# A nanobody against bacterial methenyltetrahydrofolate cyclohydrolase

A glutamate on a β-strand marks this site on bacterial methenyltetrahydrofolate cyclohydrolase, where the starting nanobody's CDR1 and CDR3 loops meet. CDR2 rests against a nearby lysine-bearing helix.

Target sequence: MTAKVIKGKEVAQELRAALKEEVAQLKTKGIVPGLTVILVGENPASQSYVKAKAKACEEIGVASEIIKRDVTITEEELLNEIHHLNGNPSVHGILIQLPLPKHIDEKAVLNAVSPKKRCRWLPPSKRREYGHWR

Starting nanobody: DVQLVESGGGVVQPGGSLRLSCVASGYTGIFPIMGWYRQAPGKEREKVAHISLFDDIDYADSAKGRFTISRDESKNTVYLQMNSLRPEDTAAYYCRAKRPFDRQEYWGQGTLVTVSS

In silico complex, binder last:
């Protein structure tokens, strides 16, 4: 039996297909996985990154929402929005796109996300993540 | 409350052009789909064009080559540029937007386009 050589691209494709099948099975049970991403400000790199995450969600059948807030949003206003998302049964994951404006305590914001809904994206070259995602 | 407000309708001669705008308010997110429908007198409402969050565009056959949909996310606005207008384009034009998750959809009140000499 010849040893299999699996390229990283082929592994990523197999994983995406498996996730898509799992999402499809949840949908037959009436459960549509939902991810909300909060983007504060108009940094072009952050906007591009958030749209790429939404595209990946679409490809596997996960519903996604991008909430944009102006850089002048107060910490209290952002925490209130997170509180509402924590209570929304259609939202299963919440991702806070970093960085936040300097007047907002990033640790406080990330900690406000319900543990059940914490999500993060781990770029291959970075470990600076404050959310929780499996 | 989400509100969609259309503008830019009017009376134009055949071969003319109009640009419709639809401004959305009451939602801080990005709509996954926005688009235009129209309804001529005595006819059912029909799709004209859709644009997605990723700029995927779908035109009805009657609009291809003459109409262009676009959007400005910073203004929460979707546009329909209508060129080479014909009398059969006469209709009320409606903006439509879909919100994620809840399958909620929203419609504007419409803007009238009349193409006649």
């Amino acid at each position: 039996m010849t040893a299999k050589v699996i390229k990283g691209k082929e592994v990523a494709q197999e994983l995406r297909a498996a996730l898509k099948e799992e999402v499809a099975q949840l949908k037959t049970k009436g459960i549509v996985p939902g991810l909300t991403v909060i983007l504060v400000g108009e940094n072009p790199a952050s906007q591009s990154y958030v749209k790429a995450k939404a595209k990946a969600c679409e490809e596997i059948g996960v519903a996604s929402e991008i909430i944009k807030r102006d850089v002048t949003i107060t910490e209290e206003e952002l925490l209130n929005e997170i509180h509402h998302l924590n209570g929304n049964p259609s939202v299963h994951g919440i991702l806070i796109q970093l960085p936040l404006p300097k007047h907002i305590d990033e640790k406080a914001v990330l900690n406000a996300v319900s543990p059940k809904k914490r999500c993060r994206w781990l770029p291959p070259s970075k470990r600076r993540e404050y959310g929780h995602w499996r | 409350d989400v509100q969609l407000v259309e503008s830019g309708g009017g009376v134009v001669q055949p071969g003319g052009s109009l640009r419709l705008s639809c401004v959305a308010s009451g939602y801080t997110g990005i709509f996954p789909i926005m688009g235009w429908y129209r309804q001529a007198p005595g006819k059912e409402r029909e799709k004209v064009a859709h644009i997605s969050l990723f700029d995927d565009i779908d035109y009805a056959d009657s609009a291809k080559g003459r109409f262009t949909i676009s959007r400005d996310e910073s203004k929460n606005t979707v546009y329909l540029q209508m060129n080479s207008l014909r009398p059969e384009d006469t209709a009320a034009y409606y903006c439509r937007a879909k919100r994620p998750f809840d399958r909620q959809e929203y419609w504007g009140q419409g803007t009238l386009v009349t193409v006649s000499s």

Residues are numbered sequentially along each chain, not by an antibody scheme. Every structure and every effect on binding described here is computed rather than measured. Each trial mutates the incumbent, the best design so far.

## Trial 1: L53→K

The binder's L53, in CDR2, rests against target I66. With lysine in its place, predicted binding is essentially unchanged, and the starting design stays. K53 forms a salt bridge with target E58 and hydrogen bonds with target S64, gains that may only offset the lost hydrophobic contact.

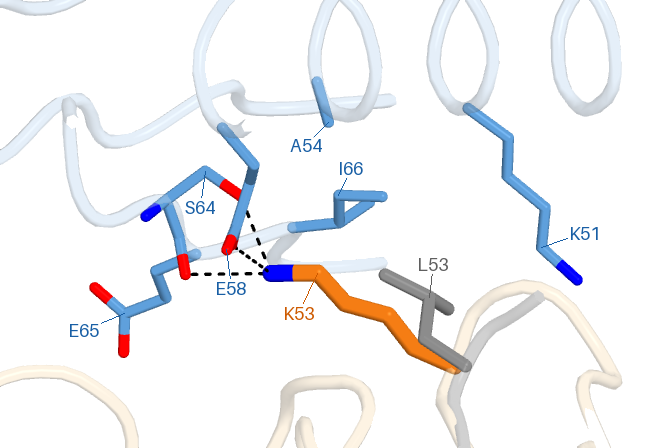
L53→K, with the old side chain gray, the new one orange, and target residues including E58, S64 and I66 blue. Dashes in these pictures mark polar contacts in a single prediction; a bond that most other predictions lack is treated as absent in the text.

## Trial 2: T28→H

In CDR1, T28 makes a backbone-to-backbone hydrogen bond with target K68. Histidine ranks higher and is carried forward. It keeps that bond and also lies against target R69, probably extending the contact along the strand.

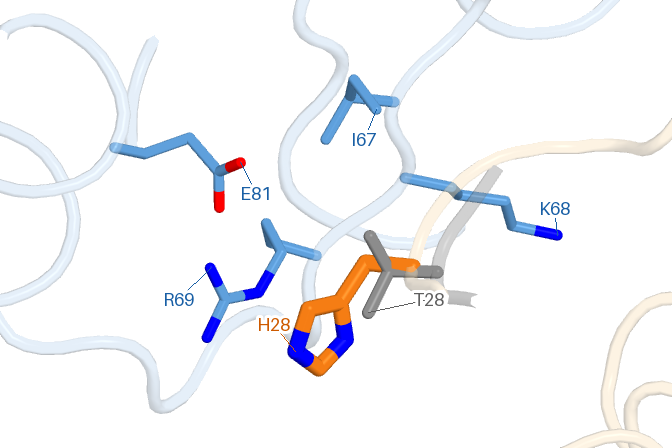
T28→H beside target I67, K68, R69 and E81.

## Trial 3: L53→K and F54→W

In the incumbent, L53 touches target K51, while F54 lies on A54 and K55 of the same helix. Together the mutations improve predicted binding, and both are kept. K53 again engages target E58 and S64. W54 spans target K51, A54, K55 and E58 and hydrogen-bonds to E58, while framework E73 gains a salt bridge with target K68. Since K53 alone makes little difference in the starting design, the larger, hydrogen-bonding indole is the likelier contributor, though the two may cooperate.

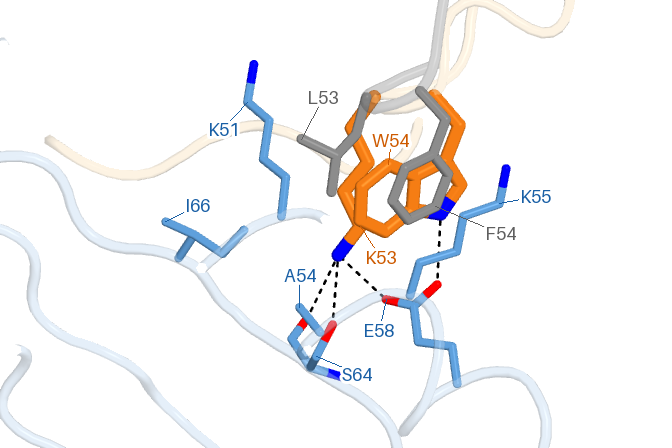
L53→K and F54→W with target K51, A54, K55, E58 and S64.

## Trial 4: P100→W

P100 in CDR3 sits against target E65. Tryptophan is predicted to diminish binding sharply, so proline stays. The new ring contacts target A63 instead; its bulk, or the loss of proline's rigidity, may disturb the loop's fit.

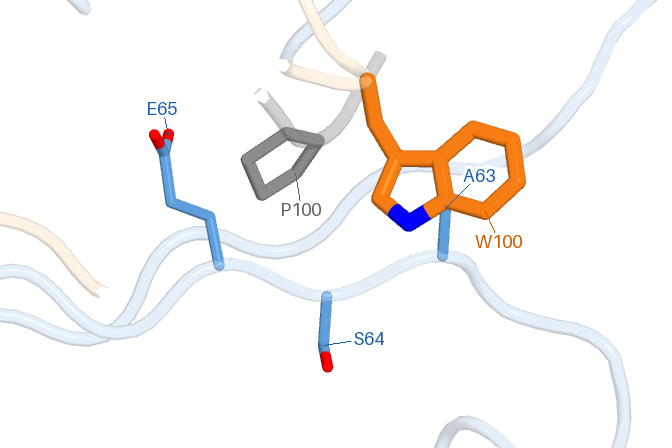
P100→W near target A63, S64 and E65.

## Trial 5: P32→K

P32 in CDR1 has no lasting contact with the target. The lysine variant ranks higher and becomes the incumbent. K32 has no lasting contact either, so the contacts do not explain the gain.

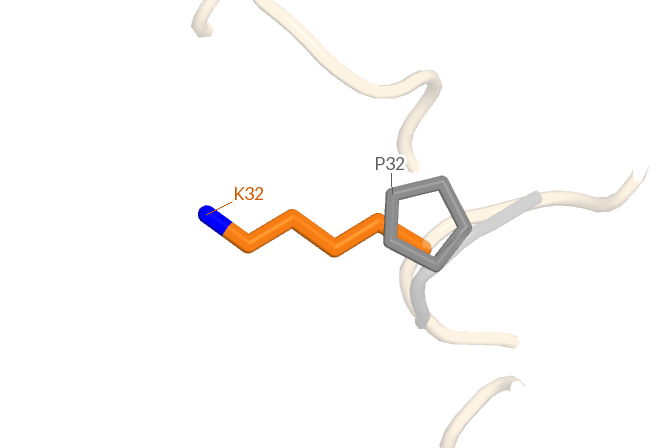
P32→K, with no target residue near enough to draw.

## Trial 6: S52→T and F101→L

S52 in CDR2 makes no persistent target contact, whereas F101 in CDR3 covers target G34, A63, S64, E65, S90 and V91. The double mutant ranks about level with the incumbent and is set aside. T52 remains unengaged, and L101 reaches the same patch, suggesting that an aromatic ring is unnecessary there.

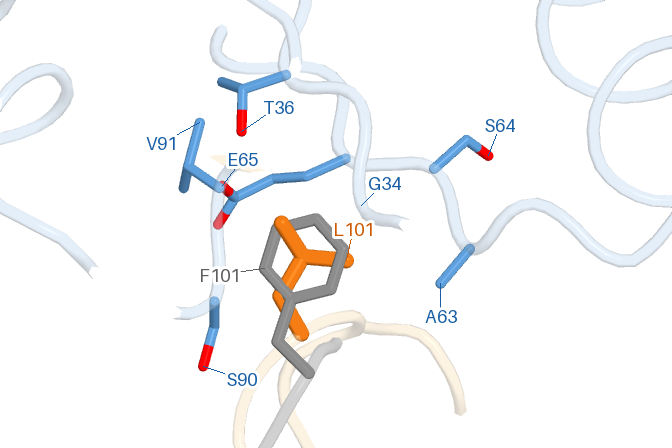
F101→L against target G34, A63, S64, E65, S90 and V91.

## Trial 7: H28→R

The binder's H28 pairs with the backbone of target K68 and leans on R69. Arginine reduces predicted binding, and histidine remains. Both contacts survive, but R28 brings a positive charge close to target R69, which probably repels it.

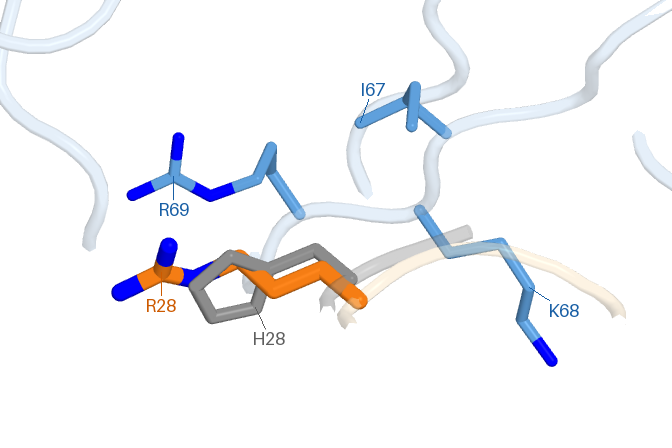
H28→R beside target I67, K68 and R69.

## Trial 8: F101→L and D102→S

F101 occupies the patch around target A63 and V91, while its CDR3 neighbour D102 has no stable target partner. By the model, this variant is more likely to bind, and both mutations are adopted. L101 keeps the patch apart from target E65, and S102 finds no partner. Binder Y27 stops packing against E65, and framework R71 no longer sits near the like-charged target K51. The level result in trial 6 hints that D102→S matters, but no variant isolates it.

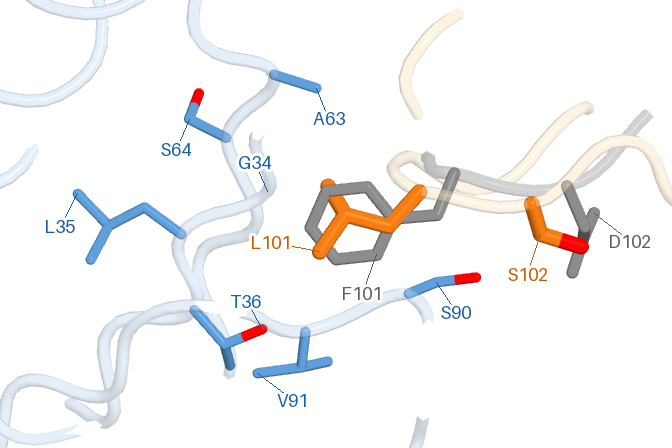
F101→L and D102→S with target G34, A63, S64, S90 and V91.

## Trial 9: W54→P

The binder's W54 covers the target helix and hydrogen-bonds to its E58. Proline ranks far lower and is discarded. The model cannot place this variant reliably on the target. Losing the broad ring and constraining the CDR2 backbone are both plausible causes.

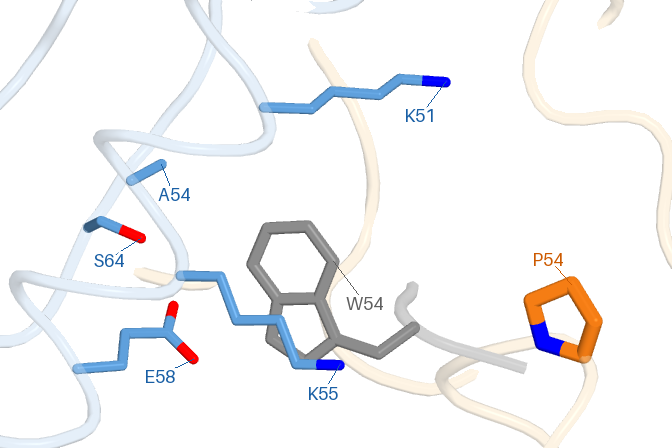
W54→P laid onto the earlier design's pose, with target K51, A54, K55 and E58.

## Trial 10: G29→S

G29 in CDR1 only grazes target I66, I67 and K68. Serine greatly reduces predicted binding, so glycine is retained. S29 hydrogen-bonds to target E65 and the I66 backbone, and binder F31 gains contact with target K51 and I66. However, the bonds from binder Y27 to target E65 and binder E73 to target K51 disappear, as does one from binder K53 to target S64. Making room for a side chain seems to shift the wider interface.

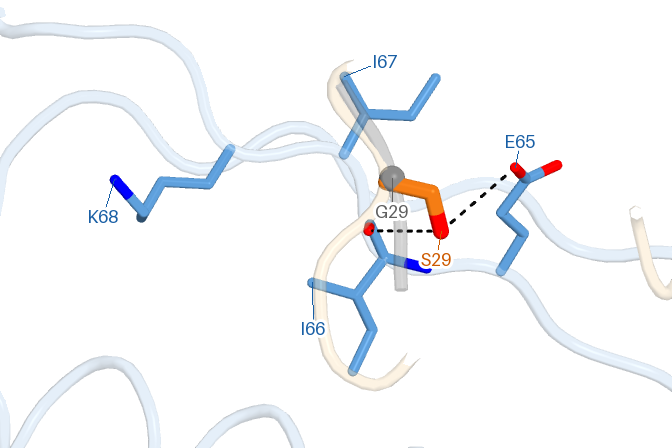
G29→S along target E65, I66, I67 and K68.

## Trial 11: I30→K and R99→H

I30 in CDR1 pairs with the backbone of target I66 and nestles against I66 and K68; R99 in CDR3 forms a salt bridge with target E65. The combination ranks far lower and is dropped. K30 keeps only the backbone bond, H99 scarcely reaches E65, and binder E73 loses its salt bridges with target K51 and K68. Either mutation could be responsible on this evidence alone.

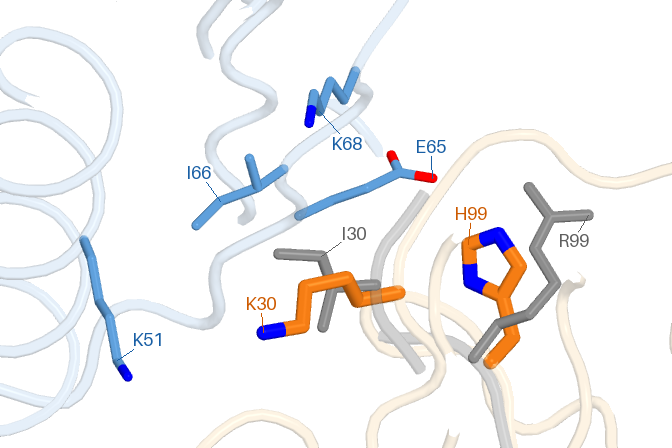
I30→K and R99→H with target K51, E65, I66 and K68.

## Trial 12: R99→H

Here only binder R99, the salt-bridge partner of target E65, is mutated. Predicted binding is about the same, and the incumbent keeps arginine. H99 hydrogen-bonds to E65, apparently an adequate substitute. This points to I30→K in the previous trial, which trades hydrophobic packing for a positive charge near target lysines.

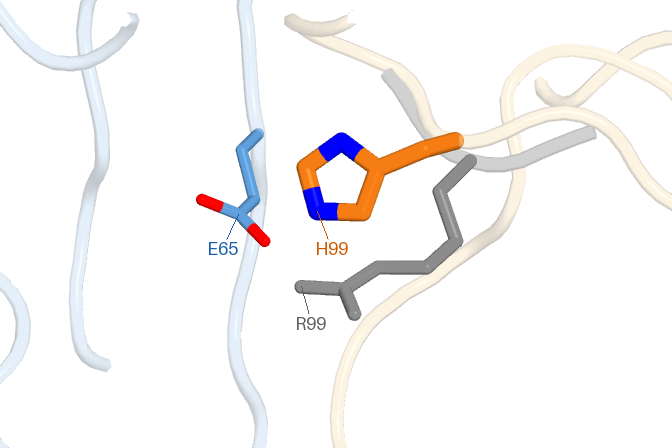
R99→H beside target E65.

## Trial 13: Y27→R

Y27 in CDR1 hydrogen-bonds to target E65. With arginine, the design is much less likely to bind, by the model, and is not kept. R27 turns to target E81 and H84, forming a salt bridge with E81 but approaching the positive R69. Binder H28 loses its hold on target K68 and R69, so the new contacts appear to come at the expense of strand pairing.

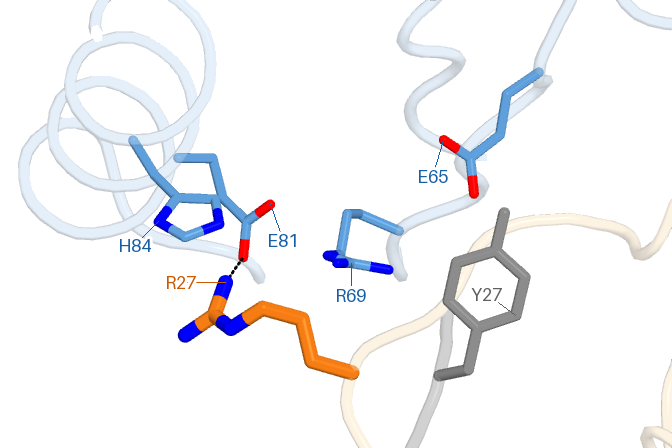
Y27→R among target E65, R69, E81 and H84.

## Trial 14: Y27→I

The same tyrosine, bonded to target E65, now becomes isoleucine. Predicted binding is strongly reduced, and tyrosine stays. I27 makes no sustained target contact. Both replacements give up the bond from this position to E65, a likely shared cause.

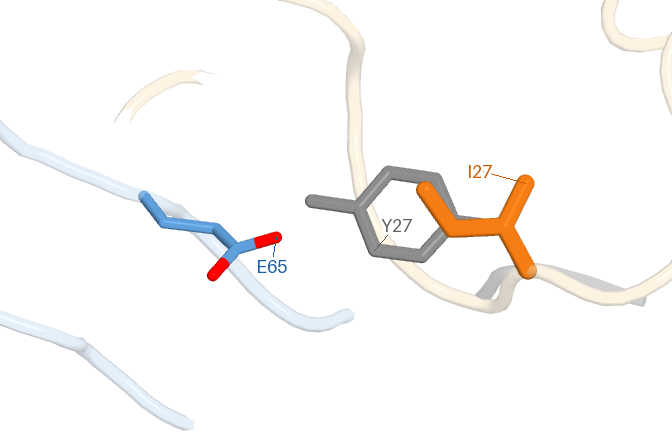
Y27→I near target E65.

## Trial 15: I30→L and L101→N

Binder I30 lies against target I66 and K68, and binder L101 covers the patch around target A63 and V91. The pair ranks far lower, leaving the incumbent in place. L30 preserves the isoleucine's contacts and adds target K51, whereas N101 merely brushes A63. Lost packing at the polar asparagine is the likelier cause, although neither mutation is tested alone.

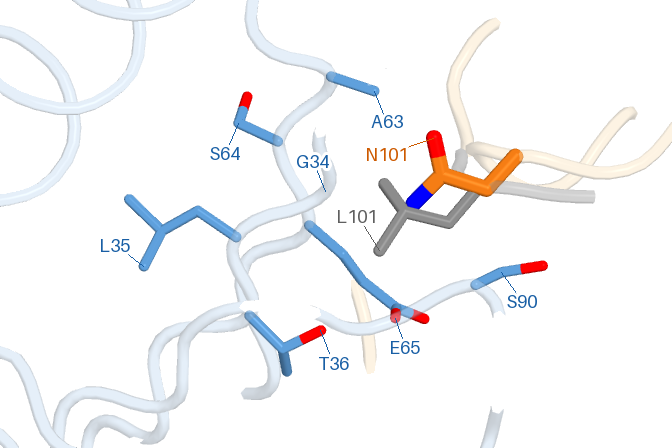
L101→N with target G34, A63, S64 and S90.

## The final design

The best design comes from trial 8 and carries T28→H, P32→K, L53→K, F54→W, F101→L and D102→S. It ranks far higher than the start, and its predicted interface is moderately confident.

Final nanobody: DVQLVESGGGVVQPGGSLRLSCVASGYHGIFKIMGWYRQAPGKEREKVAHISKWDDIDYADSAKGRFTISRDESKNTVYLQMNSLRPEDTAAYYCRAKRPLSRQEYWGQGTLVTVSS

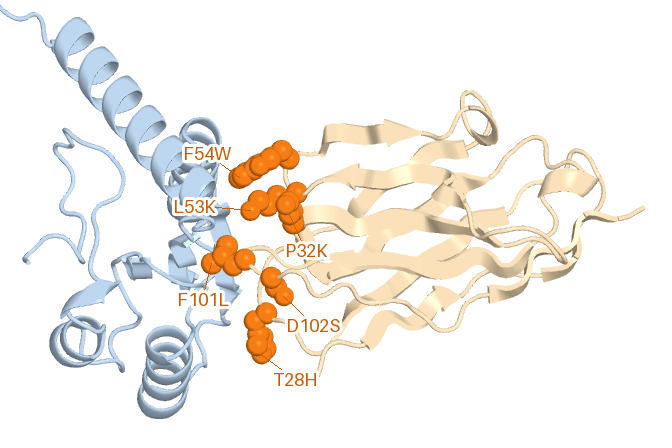
The final complex, with the target pale blue, the binder pale orange, and side chains that differ from the start as orange spheres.

## What this target wants from a binder

The predictions favor a CDR1 whose backbone pairs with the target strand at I66 and K68. That loop does best with tyrosine at 27 to reach target E65, histidine at 28 against target R69, glycine at 29 and a hydrophobic isoleucine at 30.

In CDR2, they favor tryptophan at 54 across the helix, accompanied by lysine at 53, with both engaging target E58. In CDR3, they favor arginine or histidine at 99 as a partner for target E65, proline at 100, and leucine or phenylalanine at 101. Framework E73 complements target K51 and K68. Binder K32 and S102 belong to the best design without a clear contact role.

The predictions argue against positive charge at binder positions 28 and 30, a side chain at 29, bulk at 100, loss of the aromatic rings at 27 and 54, and probably a polar residue at 101. New hydrogen bonds or salt bridges tend not to help predicted binding when they displace established ones.